# Side-chain changes in a nanobody against a putative L-lysine-epsilon aminotransferase

The starting design is a nanobody whose three CDR loops rest against a mostly helical patch of a putative L-lysine-epsilon aminotransferase. Every structure and binding outcome here is predicted, and none is measured.

Target, possibly a single domain of the protein: MNFPVTEENLEETIKNENLALLNIEEAILSNPNKVACIIIEPIQAEGGDNHFRDEFFVGLRNLCDQNEILLIFDEVQTGVGITGKMWAFEHFSAKPDIISFGKKAQVCGVLANKEKFDEIPNNVFRESSRINSTFGGNFIDILRFQLILEVIEKENLVENARIVGEYLLLGLQGLAQKYPDKISNARGRGLMCAVDLPNGAERNKLQELLYQENVIVLSCGDHSIRFRPHLNVSTAEIQMALDKIEVCMAKM

Starting nanobody, numbered sequentially rather than by an antibody scheme: QVQLQESGGGLVQAGGSLRLSCAASGTDLFYYMMGWYRQAPGKQREWVAGITMQGRTNYADFVKGRFTISRDNAKNTVFLQMNSLKPEDTAVYYCNRVRSRRGEPAEPWGKGTQVTVSS

A model of the two together, with the target as the first chain:
């Protein structure tokens, strides 16, 4: 498991997830045949780097199957190896019907479950003219994505993200243990990690101090920072960032 | 592994009642719509009743008004109360997780519990 769950965090997480599933079921049943899909980030990035249990996705998958609703994972932030698997859905037992991607792929697109859609002979994915967009399946974008995937495979970058991401998470957990009044809730999968500061003002201050030290981090949620290193980052580079985080916290 | 254990079957006279139980291990039934199914000798297994996560119920026409499905998530158990039993209800009864809106069951199956209704 690439993120920490305490007994307190676990109990509240279960309560919130189960309530969400019941609310989703009520919404579906109260709107018969009006819900076509459910879209979710498998790890919520800008919304606070929020993680879900496998059981939540099992419940969500079941709701979708039982009601003939498509499950779509938005993997724009979580895809292409950053979590230590090519796609974040691979961390979970439930599978989406469609994933969306972008950013690290250098192209935006969707992937669909071929077996599920091939059961419908005239589905929208079988004919090139049935799905229109501004770009229409640009050949150059497809080739670029293929080349990116080849580099990721050749250089073993998904495995690097897993290994170096574990190093990053352990380092953040160590800082949270050492400075519990300054940072907390170290969490992540692969290189996609985050921590909380006491409030938004303290978060913004740390982010600014790190920027001055040439460490770029992103804000998320109300009071969190998150990391988005390149897939080929080294443990040495991560340790430099961790050292600078500690120095910057001392100035706060 | 998921295991489903059906019980409560037996021999009963027409017009009688039985209460079937389905206890599960290796899975938390909360996350599933659950169903009861039955299979008479030489016939295909058929859906009898279903219950959603919130407890909404649905029934096959041939049992409507006579059977009641319920669930106790704390005990990880689903029940089927069968009243006004008919000889045509004679079958092996199974519980299962419901996979689709059409009531298609998941795998694996339990052993089932035999219900025999005499005339």
């Amino acid at each position: 498991m690439n993120f920490p769950v305490t007994e307190e965090n676990l109990e509240e997480t279960i309560k919130n997830e189960n309530l969400a599933l019941l609310n989703i079921e009520e919404a579906i049943l109260s709107n018969p045949n009006k819900v076509a899909c459910i879209i979710i980030e498998p790890i919520q990035a800008e919304g606070g780097d929020n993680h879900f249990r496998d059981e939540f996705f099992v419940g969500l998958r079941n709701l979708c199957d039982q009601n003939e609703i498509l499950l779509i994972f938005d993997e724009v932030q979580t895809g292409v190896g950053i979590t230590g698997k090519m796609w974040a859905f691979e961390h979970f037992s439930a599978k989406p019907d469609i994933i969306s991607f972008g950013k690290k792929a250098q192209v935006c697109g969707v992937l669909a479950n071929k077996e599920k859609f091939d059961e419908i002979p005239n589905n929208v994915f079988r004919e090139s003219s049935r799905i229109n967009s501004t770009f229409g399946g640009n050949f150059i974008d497809i080739l670029r994505f293929q080349l990116i995937l080849e580099v990721i495979e050749k250089e073993n970058l998904v495995e690097n993200a897993r290994i170096v991401g574990e190093y990053l998470l352990l380092g953040l957990q160590g800082l949270a243990q050492k400075y519990p009044d300054k940072i907390s809730n170290a969490r992540g999968r692969g290189l996609m990690c985050a921590v909380d500061l006491p409030n938004g003002a303290e978060r913004n201050k740390l982010q600014e101090l790190l920027y001055q030290e040439n460490v770029i981090v992103l804000s998320c949620g109300d009071h969190s920072i998150r990391f988005r290193p390149h897939l080929n980052v080294s443990t040495a580079e991560i340790q430099m960032a961790l050292d600078k985080i500690e120095v910057c916290m001392a100035k706060m | 592994q998921v295991q489903l254990q059906e019980s409560g079957g037996g021999l009963v006279q027409a017009g009688g009642s039985l209460r079937l139980s389905c206890a599960a291990s290796g899975t938390d039934l909360f996350y599933y719509m659950m169903g009861w199914y039955r299979q008479a000798p030489g016939k295909q297994r058929e859906w009898v009743a279903g219950i959603t996560m919130q407890g909404r119920t649905n029934y096959a026409d041939f049992v409507k008004g006579r059977f009641t499905i319920s669930r106790d998530n704390a005990k990880n158990t689903v029940f089927l109360q069968m009243n006004s039993l008919k000889p045509e209800d004679t079958a092996v009864y199974y519980c299962n997780r419901v996979r689709s809106r059409r009531g298609e069951p998941a795998e694996p199956w339990g052993k089932g519990t035999q219900v025999t209704v005499s005339s």

In CDR1, F30 lies against target N18 and L22, while Y31 hydrogen bonds to target N18, R53 and N62. Binder Y32 and M33 meet target N62 and Q66, respectively.

In CDR2, M53 packs against target L21, E25 and L63, Q54 sits by target L22 and E25, and R56 forms a salt bridge with target E26. In CDR3, the backbone of V98 bonds to target Q66, and R101 pairs with target E68.

Each variant is built on the baseline, the best design so far, and compared with it.

## F30->L and Y32->N

F30->L with Y32->N is a large predicted regression from the baseline. Binder F30 covers target N18 and L22, and Y32 rests on target N62, but the variant has no reliable placement. Losing aromatic surface may be the cause, though either change could be responsible.

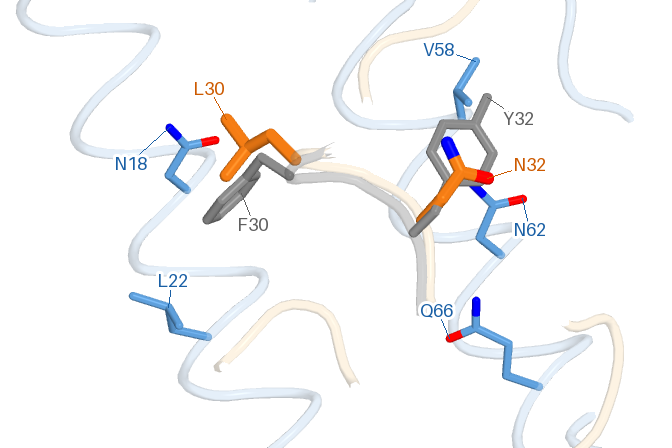
Y32->N and F30->L near target N18, L22 and N62, with old side chains in gray, new ones in orange and target residues in blue. Throughout, dashed lines are the polar contacts of just the one model drawn; only those that persist from model to model count as bonds in the text.

## F30->Y and Y31->H

The variant with F30->Y and Y31->H is predicted to bind far less tightly, and its position is uncertain. Binder Y31 reaches from target N18 and L21 to R53, E55 and G59, a span the shorter histidine may not cover. The hydroxyl added at binder position 30, near target L22, could also be costly.

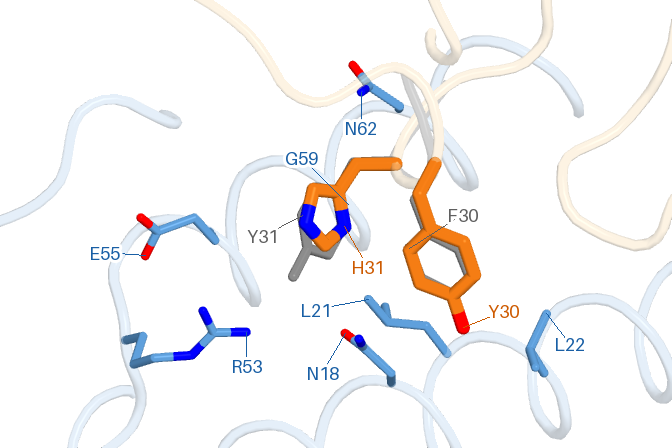
Y31->H and F30->Y laid onto the baseline's pose, among target N18, L21, L22, R53 and E55.

## T52->V

T52->V, in CDR2, helps predicted binding and becomes the baseline. The threonine only grazes target E25 and L29, whereas valine packs against E25. Replacing a hydroxyl with a methyl keeps the shape and plausibly suits the nonpolar stem of the glutamate. Nearby, binder Q54 trades its hydrogen bond to the backbone of target L22 for one to E26, which may contribute.

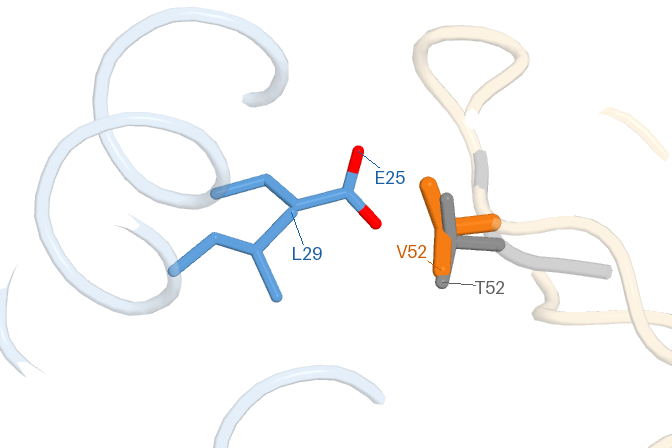
T52->V beside target E25 and L29.

## Y32->H and V52->H

Take Y32->H together with V52->H: the pair badly hurts predicted binding. Where binder Y32 simply packs, H32 hydrogen bonds to target N62. Binder H52 keeps the packing on target E25, bonds to it, and reaches L29 as well. These contacts look favorable and do not explain the loss, a reminder that added hydrogen bonds need not improve a design.

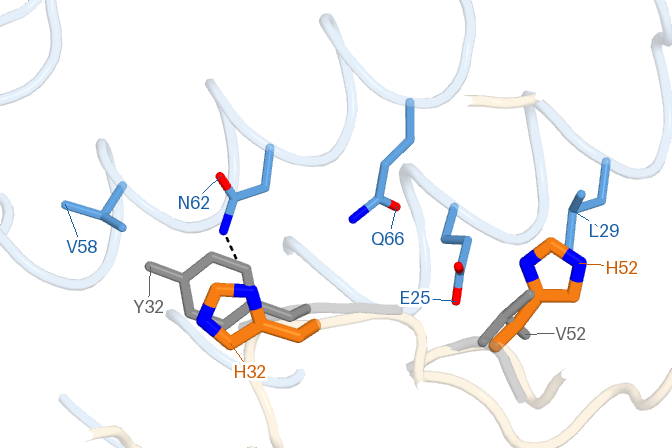
V52->H and Y32->H with target E25, L29 and N62.

## Y32->V and R56->L

Y32->V with R56->L is a steep step down in predicted binding. In the baseline, binder Y32 lies on target N62 and R56 on target L29; the variant finds no dependable pose. Valine offers less surface, and leucine removes a positive charge near an acidic stretch of the target, so either might matter.

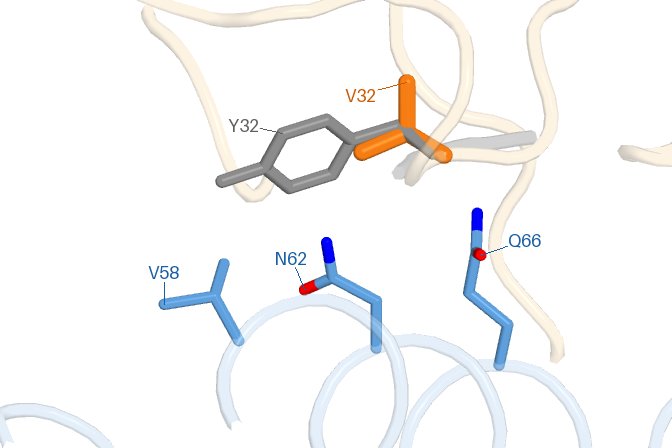
Y32->V near target V58, N62 and Q66.

## F30->H and M53->F

The complex carrying F30->H and M53->F is expected to be much weaker, and it cannot be modelled with confidence. Histidine puts a polar ring where binder F30 meets target L22. Phenylalanine puts a rigid one where flexible M53 fits among target L21, E25 and L63. Both are plausible liabilities, and this variant cannot separate them.

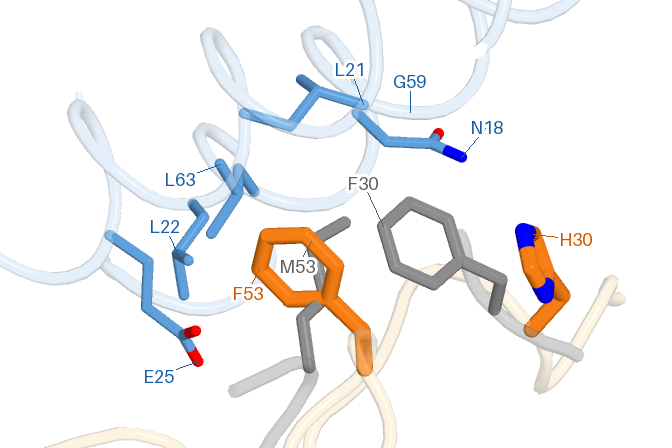
M53->F and F30->H near target N18, L21, L22, E25 and L63.

## V52->D

V52->D, on its own, hurts predicted binding. Aspartate still packs on target E25 as valine does, but it brings a negative charge close to that carboxylate, and repulsion is the likely penalty. Binder Q54 also switches its hydrogen bond from target E26 back to the L22 backbone, and binder V98 loses its backbone bond to target Q66.

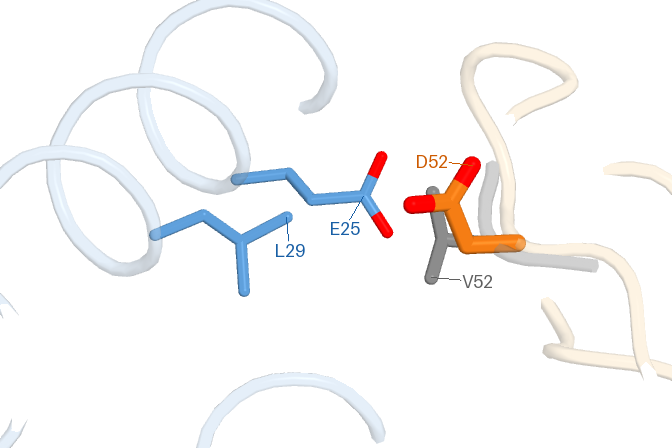
V52->D beside target E25 and L29.

## M53->R and Q54->L

Next come M53->R and Q54->L, which together sharply weaken predicted binding and leave the pose unresolved. Arginine brings a charge to where binder M53 touches target L21 and L63, probably a poor setting for it. Leucine cannot make the side-chain bond from binder Q54 to target E26, but its separate effect is unknown here.

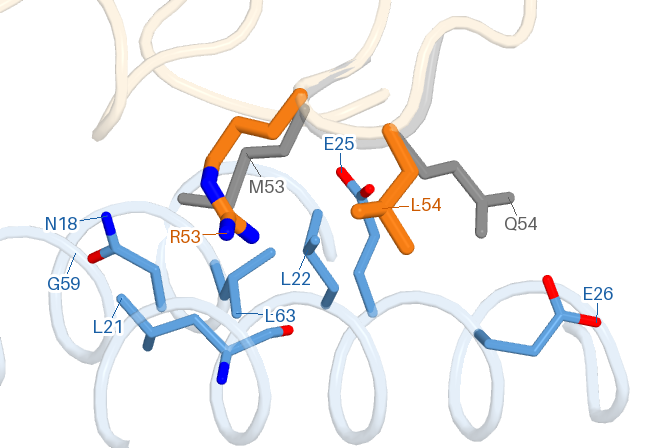
M53->R and Q54->L laid onto the baseline's pose, near target L21, L22, E25, E26 and L63.

## F30->S and V98->L

F30->S with V98->L marks a major predicted setback, with no trustworthy pose. Serine removes the ring that covers target N18 and L22. Binder V98 bonds to target Q66 through its backbone, which leucine could do in principle, although extra bulk might shift CDR3. The loss cannot be assigned to either change.

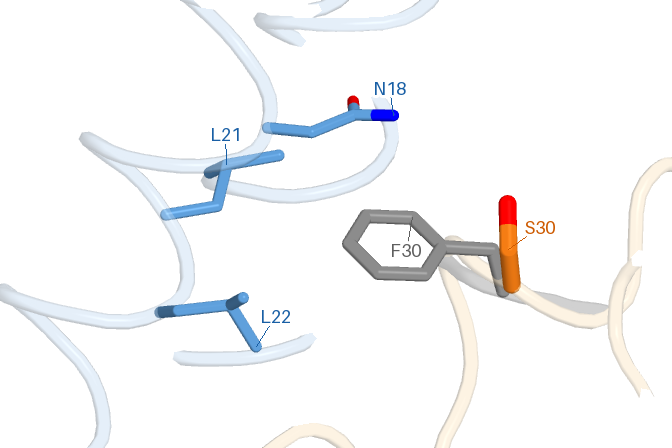
F30->S laid onto the baseline's pose, by target N18, L21 and L22.

## Q54->D

The Q54->D variant is predicted to bind far more weakly, and no clear binding mode emerges. Binder Q54 hydrogen bonds to target E26, packs on L29, and bonds through its backbone to E25. Aspartate would set a negative charge beside both glutamates, so repulsion is a reasonable inference.

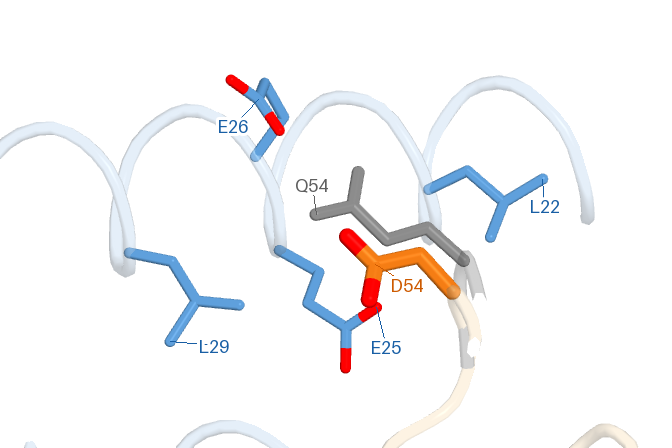
Q54->D near target L22, E25, E26 and L29.

## F30->W

F30->W alone does heavy damage to predicted binding and leaves the placement in doubt. Tryptophan is aromatic too, so a ring as such is not enough against target N18 and L22. The site appears to suit the particular size and shape of phenylalanine.

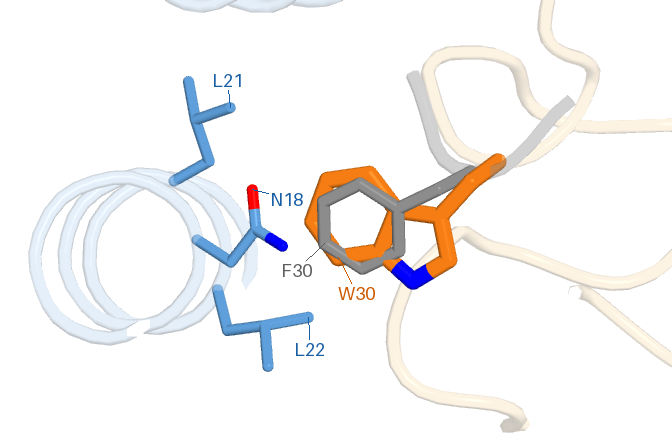
F30->W by target N18, L21 and L22.

## Q54->W and R56->W

Consider Q54->W with R56->W, which greatly impairs predicted binding. Binder Q54 and R56 both lie against target L29, with Q54 also bonding to E26. The variant has no convincing pose. Two indoles so close together may crowd the helix surface, though either could be enough.

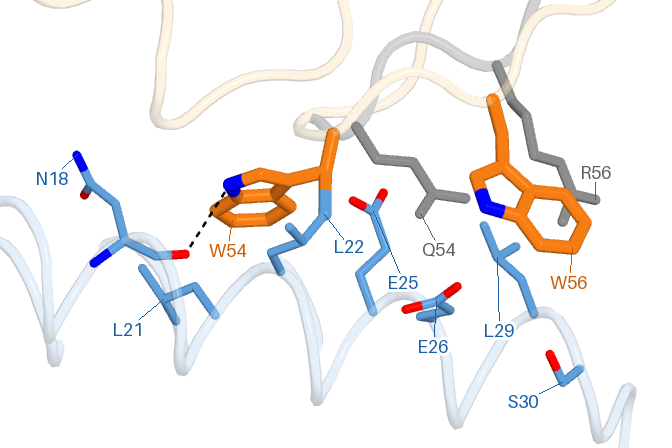
Q54->W and R56->W along target L22, E25, E26 and L29.

## M53->W

M53->W falls far below the baseline in predicted binding, with no settled pose. Binder M53 fits against target L21 and L63 while its backbone bonds to E25. Tryptophan is also hydrophobic, so the likelier problem is shape: this spot seems to need a slim, flexible chain.

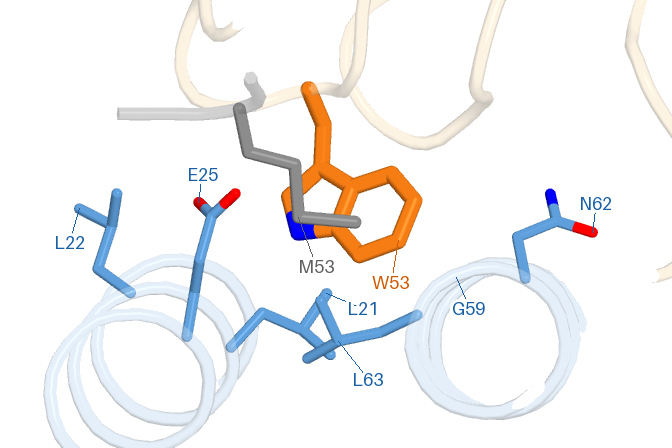
M53->W among target L21, L22, E25 and L63.

## R99->V and S100->V

With R99->V and S100->V in CDR3, the complex is predicted to be much less stable, and its geometry is uncertain. Both original residues only brush target D65 and Q66, so direct contacts do not explain this. Adjacent branched valines might distort the loop, or the arginine's charge might matter near target D65.

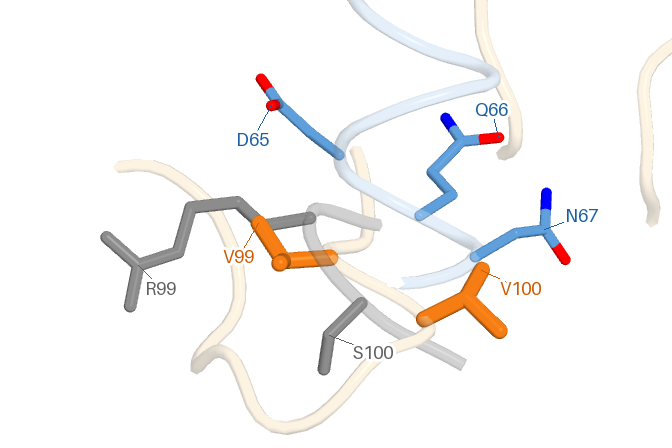
R99->V and S100->V laid onto the baseline's pose, near target D65, Q66 and N67.

## Q54->Y

Q54->Y severely reduces predicted binding and yields no reliable pose. Tyrosine could in principle donate a hydrogen bond to target E26, as binder Q54 does. Its ring, however, may be too bulky to sit there and preserve the backbone bond to target E25.

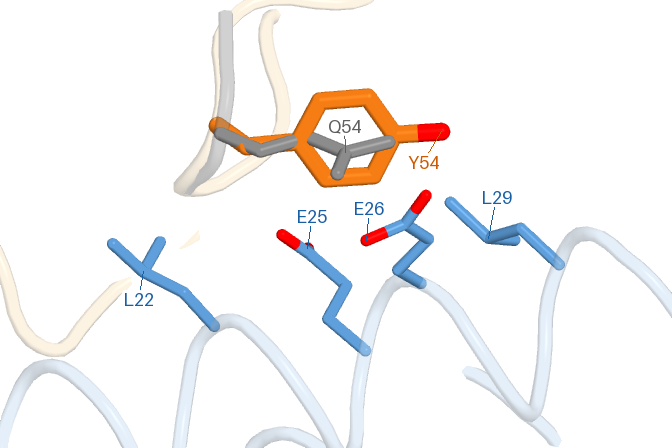
Q54->Y near target L22, E25, E26 and L29.

## M33->K and Q54->L

Now M33->K with Q54->L: the pair helps predicted binding and becomes the baseline. Binder L54 gives up the glutamine's bond to target E26 and its contact with L29. It packs instead on target L22, E25 and E26, keeping the backbone bond to E25. Binder K33, like the methionine, only skims target Q66.

Leucine plausibly suits the nonpolar surface of target L22 and the glutamate stems, while lysine may complement the acidic surroundings, so neither earns sole credit. Since leucine is accommodated here, its earlier pairing with M53->R probably suffered from the arginine.

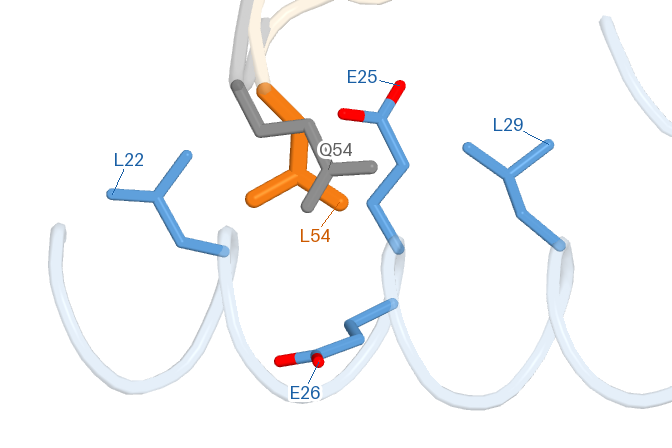
Q54->L against target L22, E25, E26 and L29.

## S100->N and R101->S

S100->N with R101->S is a predicted improvement, and both changes are carried forward. Binder N100, like the serine, hardly contacts target D65 and Q66. Binder S101 gives up the arginine's salt bridge to target E68 and its packing on Q66, but hydrogen bonds to E68, still packs on it, and makes a backbone-to-backbone bond with D65.

Meanwhile, binder M53 shifts its packing from target E25 and G59 toward L21 and L22. The shorter residue at binder position 101 may let CDR3 settle closer, though the two changes are not tested apart.

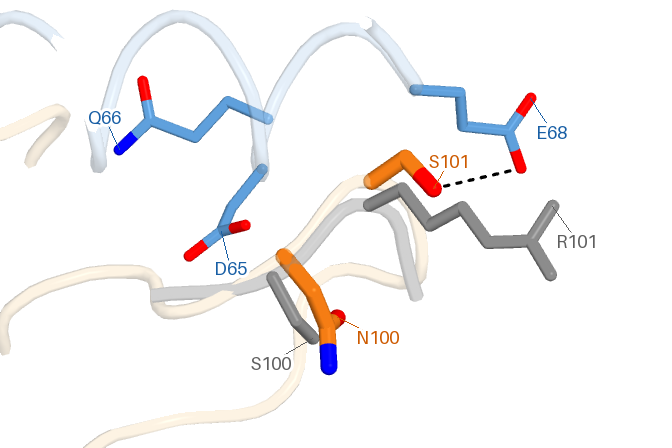
R101->S and S100->N by target D65, Q66 and E68.

## The final design

The best design overall combines M33->K, T52->V, Q54->L, S100->N and R101->S. It is predicted to bind far better than the start, with a confidently modelled interface.

Final nanobody: QVQLQESGGGLVQAGGSLRLSCAASGTDLFYYKMGWYRQAPGKQREWVAGIVMLGRTNYADFVKGRFTISRDNAKNTVFLQMNSLKPEDTAVYYCNRVRNSRGEPAEPWGKGTQVTVSS

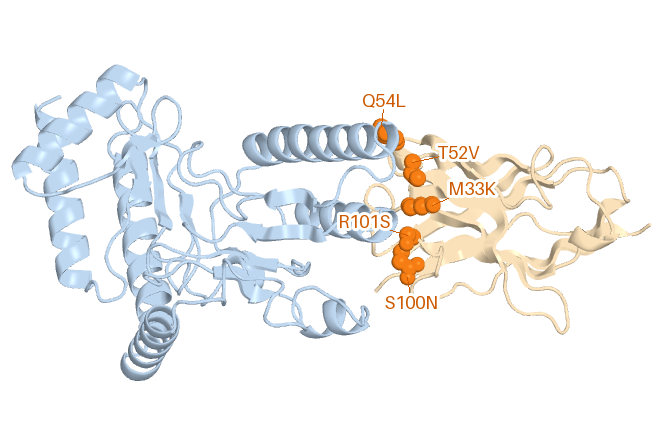
The final complex, with the target in pale blue, the binder in pale orange, and side chains that differ from the start as orange spheres.

## What this target wants from a binder

In CDR1, the predictions favor keeping F30 over target N18 and L22, Y31 bridging target N18 and R53, and Y32 against target V58 and N62. Every variant altering these residues fares much worse, although only F30->W is tested alone.

In CDR2, they favor modest aliphatic side chains: valine at 52 against target E25, flexible methionine at 53 against target L21, L22 and L63, and leucine at 54 across target L22, E25 and E26. The evidence for that leucine comes together with K33, near target Q66. Binder R56 stays on target L29.

In CDR3, they favor backbone bonds from V98 and S101 to target Q66 and D65, and a small polar residue at 101, alongside N100, bonding to target E68. A salt bridge there appears dispensable.

The predictions argue against aspartate at binder positions 52 and 54, near the target's glutamates, against bulky rings at 53 and 54, and against paired valines at 99 and 100. On this surface, a close fit seems to count for more than extra size or extra polar bonds.